Student: How does a small protein grip a surface that mixes greasy aromatic rings with charged and polar groups, which give up water reluctantly? The target is a LysM domain-containing protein from Microbacterium: MSQVIGDDGGLYWERHGTLRDLGAREFARGEVTVDEDGAPVTYTVEPGDVEAVVAERLCAYPNLGSMNHRRDIHPGQVLWLTPDPETPWIPYDSPWDAPGGFAQIPYQQAIEAAGAAVDAGDVDTVRAMWNGTLKGMFATQETIDAVQKVVDSGDLDALRQLFS

The starting binder, our first parent, has 64 residues: DKLQERLYLLWRQHKHPLREALTEYSLEHGGILTKEQMKEFLKREFKERFGIEAKEIDVSKYNF

Here is the predicted structure of the unmutated complex.
């Protein structure tokens, strides 16, 4: 199983060992793709799969959903087993610095609602939630402008990173 | 330095379980969190989950 090792410099979520497919089993029956060296690269989720069992089968990082910007895994999703080096992280600030303190609960609820709209591919609803609720929670215009650009693009992959 | 970058990347990679824990923490503190409470939360979670004892955490870029 891959783990993050807490120590100096850089991120050590790189695994202690090599990704390996230990074989299909109950709660981890999805198809695995491999690279040129035979190492697992992606996993396609099947009905009945459990995230933790999938990670154990593949000797992979245990937070596969979060690493793929999803709260929960669902049948048909293709999960990267390591961070995809071709998918840049989108930097943004949260409204943690709001006057009067961080109202975390309403923010979390709004993020989860927007994420559900992204899961449904419903860009119109995402835009409505951003303009009607989320945008007003942010303290800096720089952050608002950066998120607005992604919302205007309708790029569901980018939106999944922002509202996951 | 590199510790702050590593802590931020750990947050990004674990954000869903960490946000669930943060929601519980928020409820215990009346639903509105101070900067100091957020740092306290992160220090606790980084220690418990990753074994990292950070005296300071630069939370300015965190997307809680």
């Amino acid at each position: 199983m891959s783990q993050v090792i807490g120590d100096d410099g850089g991120l050590y979520w790189e695994r202690h060992g090599t990704l390996r497919d230990l074989g299909a089993r109950e709660f981890a029956r999805g198809e695995v793709t491999v690279d040129e060296d035979g190492a697992p690269v992606t996993y396609t989720v099947e009905p009945g799969d459990v995230e933790a069992v999938v990670a154990e089968r593949l000797c992979a990082y245990p937070n596969l959903g979060s690493m793929n910007h999803r709260r929960d895994i669902h049948p048909g999703q293709v999960l990267w087993l390591t961070p995809d080096p071709e998918t840049p992280w989108i930097p943004y600030d949260s409204p943690w610095d709001a006057p009067g303190g961080f109202a975390q609960i309403p923010y979390q609820q709004a993020i989860e609602a927007a994420g559900a709209a992204v899961d449904a591919g419903d860009v119109d609803t995402v835009r409505a939630m951003w303009n009607g609720t989320l945008k007003g929670m942010f303290a800096t215009q720089e952050t608002i402008d950066a998120v607005q650009k992604v919302v205007d693009s309708g790029d569901l992959d980018a939106l999944r990173q922002l509202f996951s | 330095d590199k510790l702050q970058e590593r802590l931020y990347l750990l947050w990004r990679q674990h954000k869903h379980p960490l946000r669930e824990a943060l929601t519980e923490y928020s409820l215990e503190h009346g639903g509105i969190l101070t900067k100091e409470q957020m740092k306290e939360f992160l220090k606790r979670e980084f220690k418990e989950r990753f074994g990292i004892e950070a005296k300071e955490i630069d939370v300015s870029k965190y997307n809680f």

Tutor: It must cover the rings while offering the polar groups new partners. Every structure and binding verdict here is computed, not measured.

Student: The binder's K2, in its first helix, rests against target G9. Give me a call on the swap K2R: keep, cut, or indifferent?

Tutor: Indifferent; predicted binding is flat, so the parent stays. Arginine finds no lasting partner, suggesting that this contact matters little.

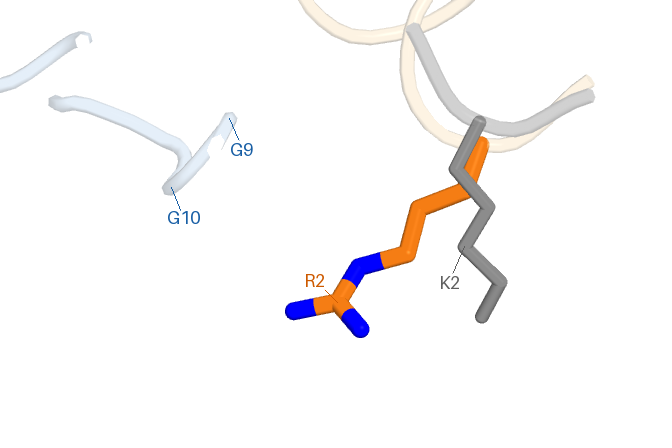
K2R near target G9 and G10, with the old side chain gray, the new one orange and target residues blue. The close-ups each come from a single predicted structure, whose polar contacts are dashed; the text follows the consensus of the predictions, so the two can differ.

Student: H14, on the same helix, hydrogen-bonds to target Y61 and N63. Does H14Y lose or gain affinity?

Tutor: Neither, as modelled. Tyrosine leans on target N63 without those bonds, while binder K35 gains a salt bridge to target D97, perhaps compensating.

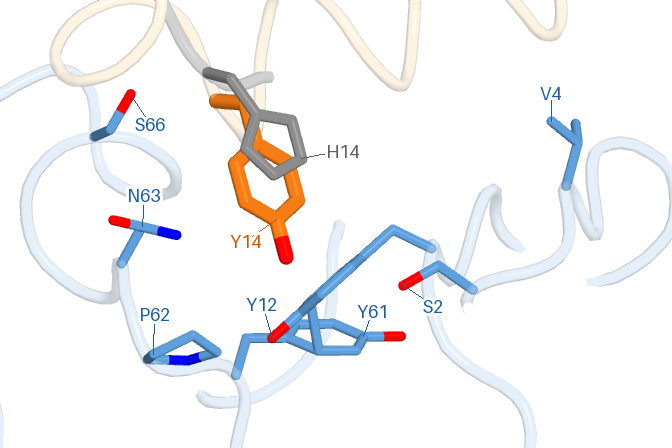
H14Y with target Y61, N63 and S66.

Student: Loop residue G31 only grazes target F102 through I105. Is G31M a stronger or weaker candidate?

Tutor: It seems equivalent in the prediction. Methionine reaches target I105, but binder M38 loses touch with target W96, possibly an even trade.

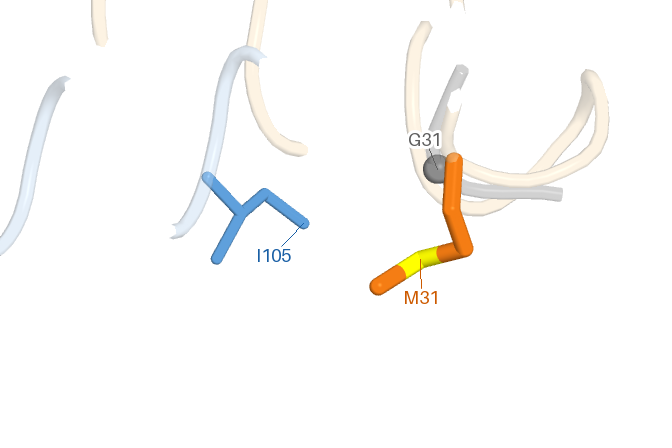
G31M beside target I105.

Student: In the loops, L33 pairs its backbone with target F102, and Y62's backbone bonds to target S94. Any penalty from L33Y with Y62N?

Tutor: Yes, a large predicted penalty, and the binder cannot be placed reliably. Side chains may position those backbone bonds, but either swap could be responsible.

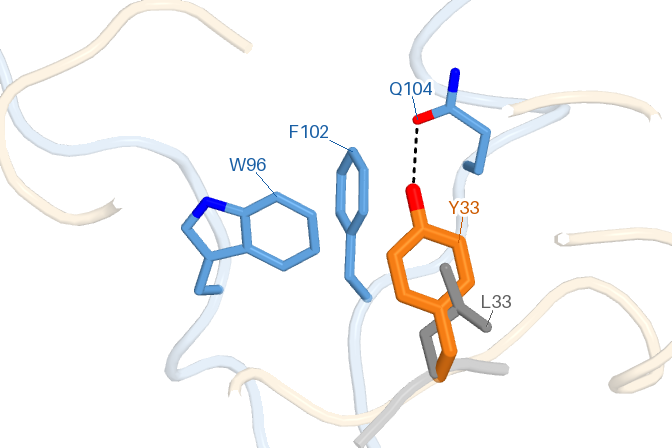
L33Y with target W96, F102 and Q104.

Student: Back to K2, by target G9, and H14, bonded to target Y61 and N63. Would K2N with H14M bind better or worse?

Tutor: About the same, computationally. Asparagine makes no steady contact, and methionine lies against both of histidine's partners. Again, H14's hydrogen bonds look dispensable.

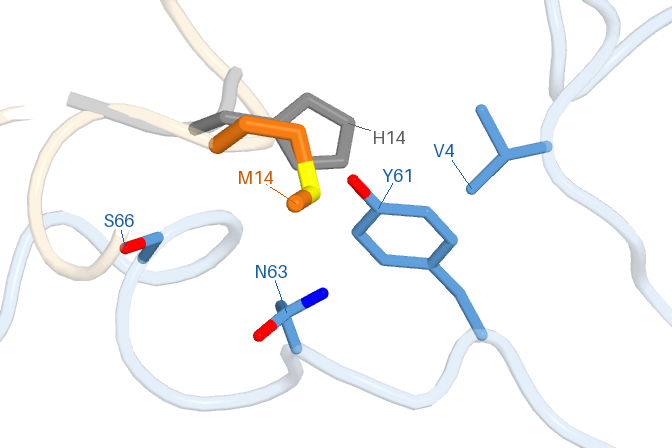
H14M with target Y61, N63 and S66.

Student: H16, in the first helix, hydrogen-bonds to target S66 and S164 and nestles against R70 and R71. Would H16D bind any differently?

Tutor: Yes, more weakly by prediction, with no trustworthy placement. The target's arginines might seem to invite an acid, but aspartate probably cannot replace the ring's fit and hydrogen bonding.

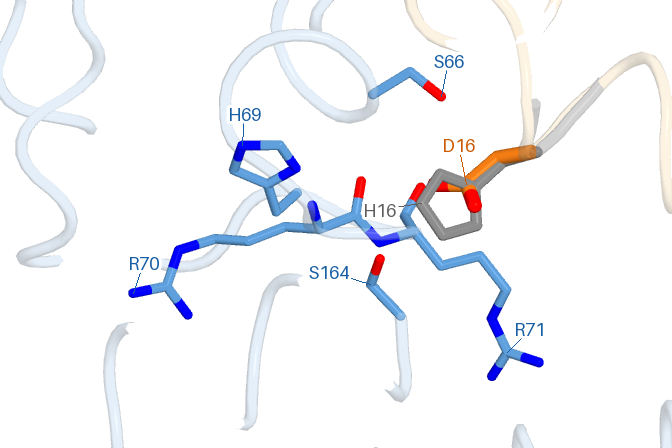
H16D laid onto the parent's pose, with target S66, R70, R71 and S164.

Student: Helical S26 bonds to target Q104 and touches I105, while H14 bonds to target Y61 and N63. Your call on H14Y plus S26D?

Tutor: Cut; predicted binding worsens greatly, and the pose becomes uncertain. H14Y alone is neutral, so suspicion falls on S26D or the combination. A charge may be costly beside the target's greasy I105.

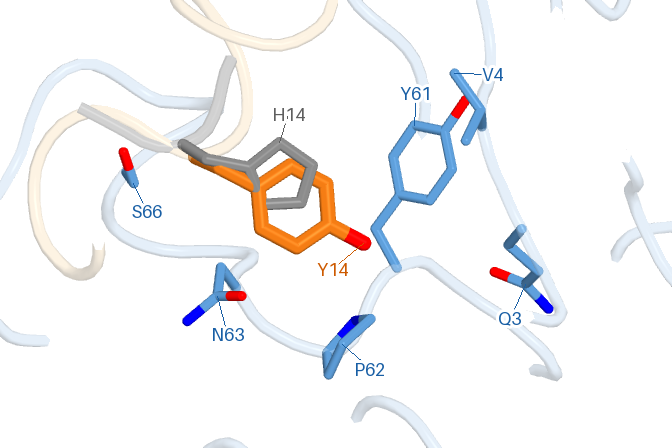
H14Y with target V4, Y61 and N63.

Student: Q13, in the first helix, only brushes target residues including W13, Y61, M67 and P83. Does Q13F lose or gain affinity?

Tutor: It gains predicted affinity and becomes the parent. Phenylalanine contacts all of those, plus target V4 and W89, apparently filling a hydrophobic pocket that glutamine leaves underused.

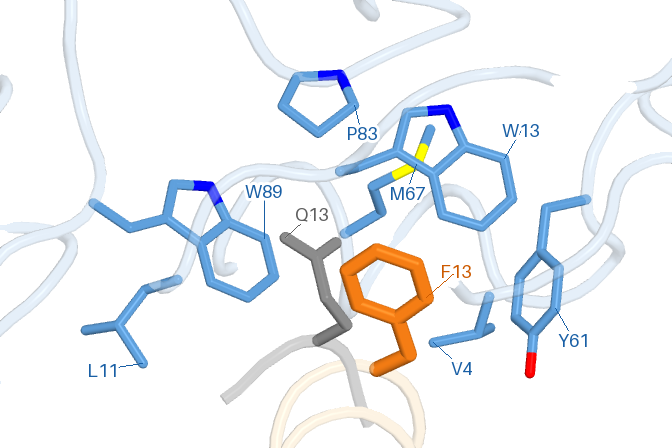
Q13F among target V4, W13, Y61, M67, P83 and W89.

Student: Helical E20 hardly reaches target R71, and N63, in the binder's tail, sits against target Y92. Is E20R with N63P stronger or weaker?

Tutor: Much stronger, the modelling suggests, so both swaps carry forward. Arginine still only skims target R71, and proline stays against Y92. Binder R12 gains a hydrogen bond to target I90's backbone, and binder K15 gains one to Y92. Proline may stiffen the tail, but the credit cannot be divided.

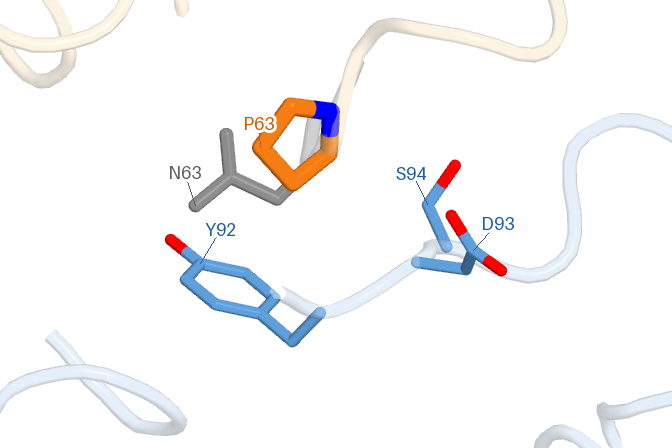
N63P beside target Y92, D93 and S94.

Student: L27, late in the first helix, touches target I105. Any penalty from L27K?

Tutor: None; it's a predicted bonus, and this mutant is the new parent. Lysine scarcely meets I105, while binder K15 settles against target Y92 and H16 adds a bond to target S164. The local contacts don't explain the gain.

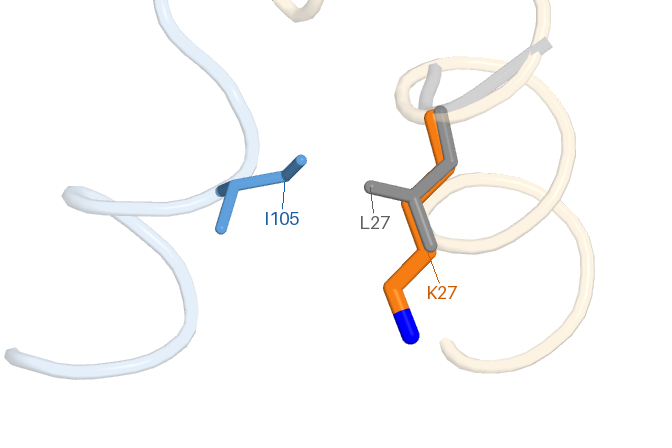
L27K near target I105.

Student: F13 now sits among target L11, Y61, M67 and W89, and helical L22 meets target Q104. Would F13K with L22M bind better or worse?

Tutor: Far worse than the parent, as computed. Methionine keeps Q104 and adds target F102. Lysine meets target Q3, W13 and Y61 but loses L11, M67 and W89. A charge in that greasy pocket is the likelier culprit, though neither swap is isolated.

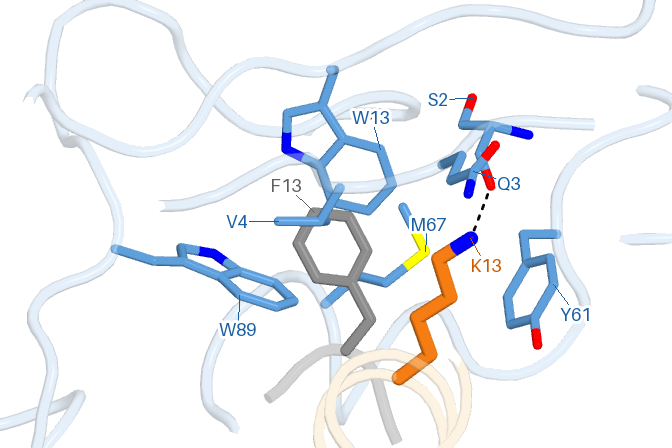
F13K with target Q3, W13, Y61, M67 and W89.

Student: P63 rests against target Y92. Would P63V bind any differently?

Tutor: Yes, much more weakly in the prediction. Valine still touches Y92, but binder R12 and K15 lose it, and R12 loses its bond to target I90. Proline's rigid ring probably helps organize this corner.

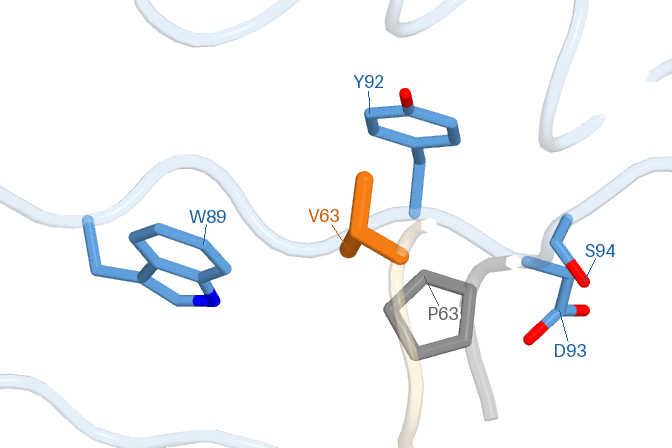
P63V with target W89, Y92 and S94.

Student: Helical L9 now only grazes target G10 and L11, and loop residue I32 lies over target G101 and A103. Keep or cut L9V with I32K?

Tutor: Cut; predicted binding falls sharply. Valine reaches target V4, and lysine keeps A103 but loses G101. Binder R12 and K15 again leave target Y92. Valine suits helices poorly and lysine gives up a hydrophobic cover, so either could contribute.

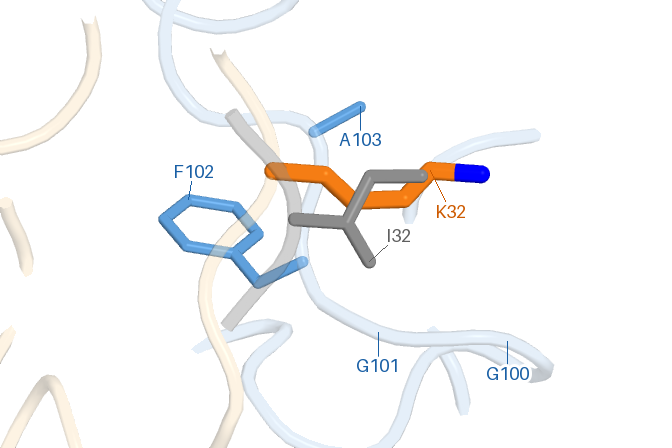
I32K with target G101, F102 and A103.

Student: F13 again, against target L11, Y61, M67 and W89. Does F13A alone lose or gain affinity?

Tutor: It loses a great deal of predicted affinity. Alanine touches target V4, W13 and Y61 but misses L11, M67 and W89. With the glutamine and lysine results, this suggests that the pocket needs hydrophobic bulk.

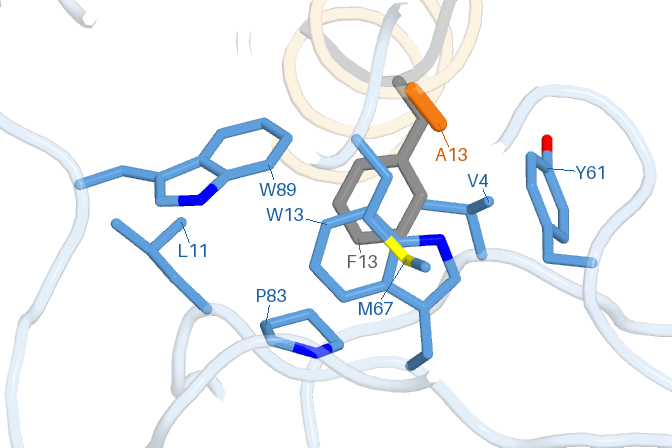
F13A among target L11, W13, Y61, M67 and W89.

Student: In this parent, R20 bonds to target R71's backbone and forms a salt bridge with D72, despite R71's like charge. Is R20D stronger or weaker?

Tutor: Weaker, it seems from the prediction. Aspartate makes a salt bridge with R71 but gives up both of arginine's links, and binder H16 loses target H69. Arginine's reach to D72 may be worth more than the obvious charge match.

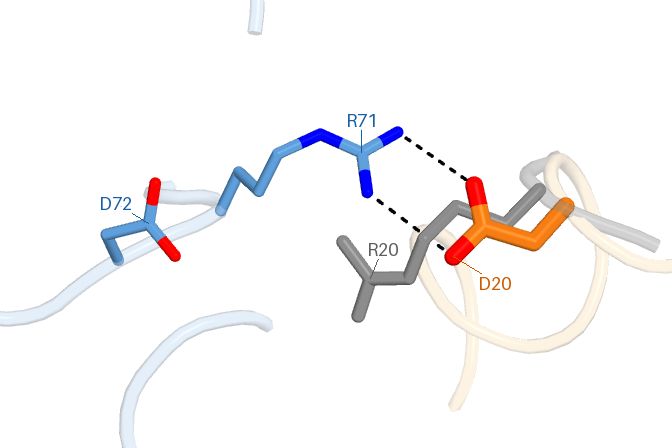
R20D beside target R71 and D72.

Student: M38, in the second helix, lies against target W96 and F102. Any penalty from M38E?

Tutor: Yes, a heavy predicted one, leaving no dependable bound arrangement. Burying a carboxylate against those rings would likely strip away its water with little in return.

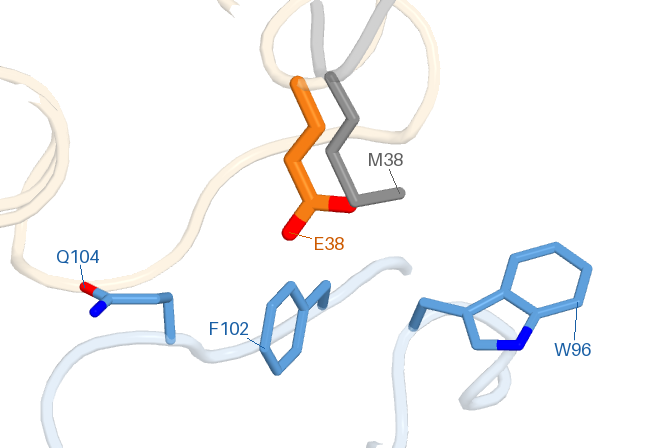
M38E laid onto the parent's pose, with target W96 and F102.

Student: The binder's terminal F64 also touches target W96 and F102, and its backbone bonds to S94. Would F64L bind better or worse?

Tutor: Worse than the parent, as modelled. Leucine keeps S94 and F102 but loses W96, and binder R12 and K15 slip off target Y92. The broader aromatic face appears to span the patch better.

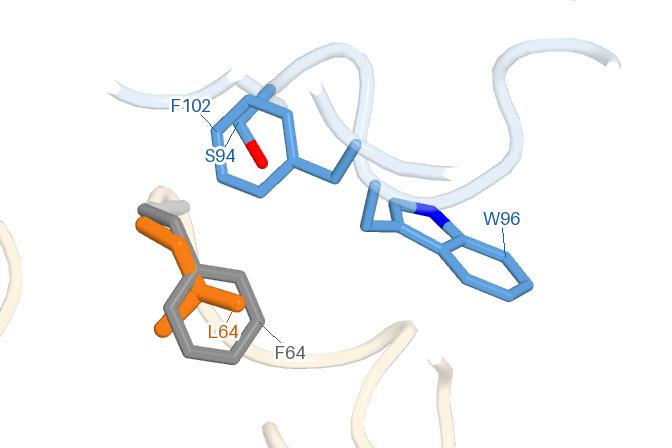
F64L with target S94, W96 and F102.

Student: Which design comes out best overall?

Tutor: The one carrying Q13F, E20R, L27K and N63P, predicted to bind far better than the start: DKLQERLYLLWRFHKHPLRRALTEYSKEHGGILTKEQMKEFLKREFKERFGIEAKEIDVSKYPF

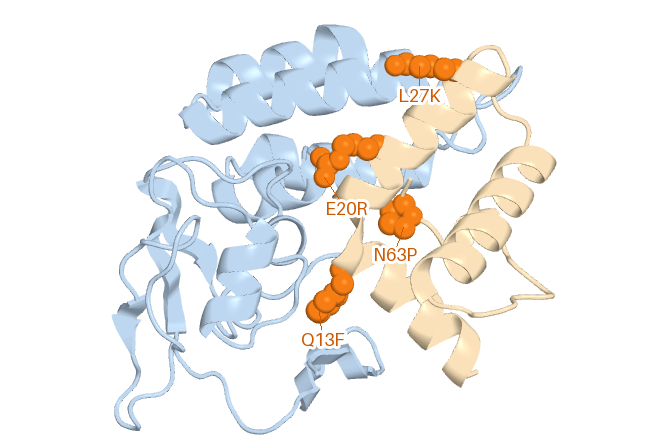
The final complex, with the target pale blue, the binder pale orange and side chains that differ from the start as orange spheres.

Student: So what does this target want from a binder?

Tutor: The predictions favor hydrophobic anchors in two places: binder F13 in the pocket of target L11, Y61, M67 and W89, and binder M38 and F64 over target W96 and F102. They favor proline at binder position 63, with R12 and K15 joining it around target Y92.

In the polar region, they favor binder H16 bonding to target S66 and S164, and R20 reaching target D72. Binder S26 and the loop residues I32 and L33 are prudent to keep, though they change only in paired swaps. Binder positions 2, 14 and 31 look tolerant, and 27 does better with lysine than leucine.

The predictions argue against shrinking the aromatic anchors, putting charge into the greasy patches, or placing aspartate at binder positions 16 or 20 just because target arginines lie nearby.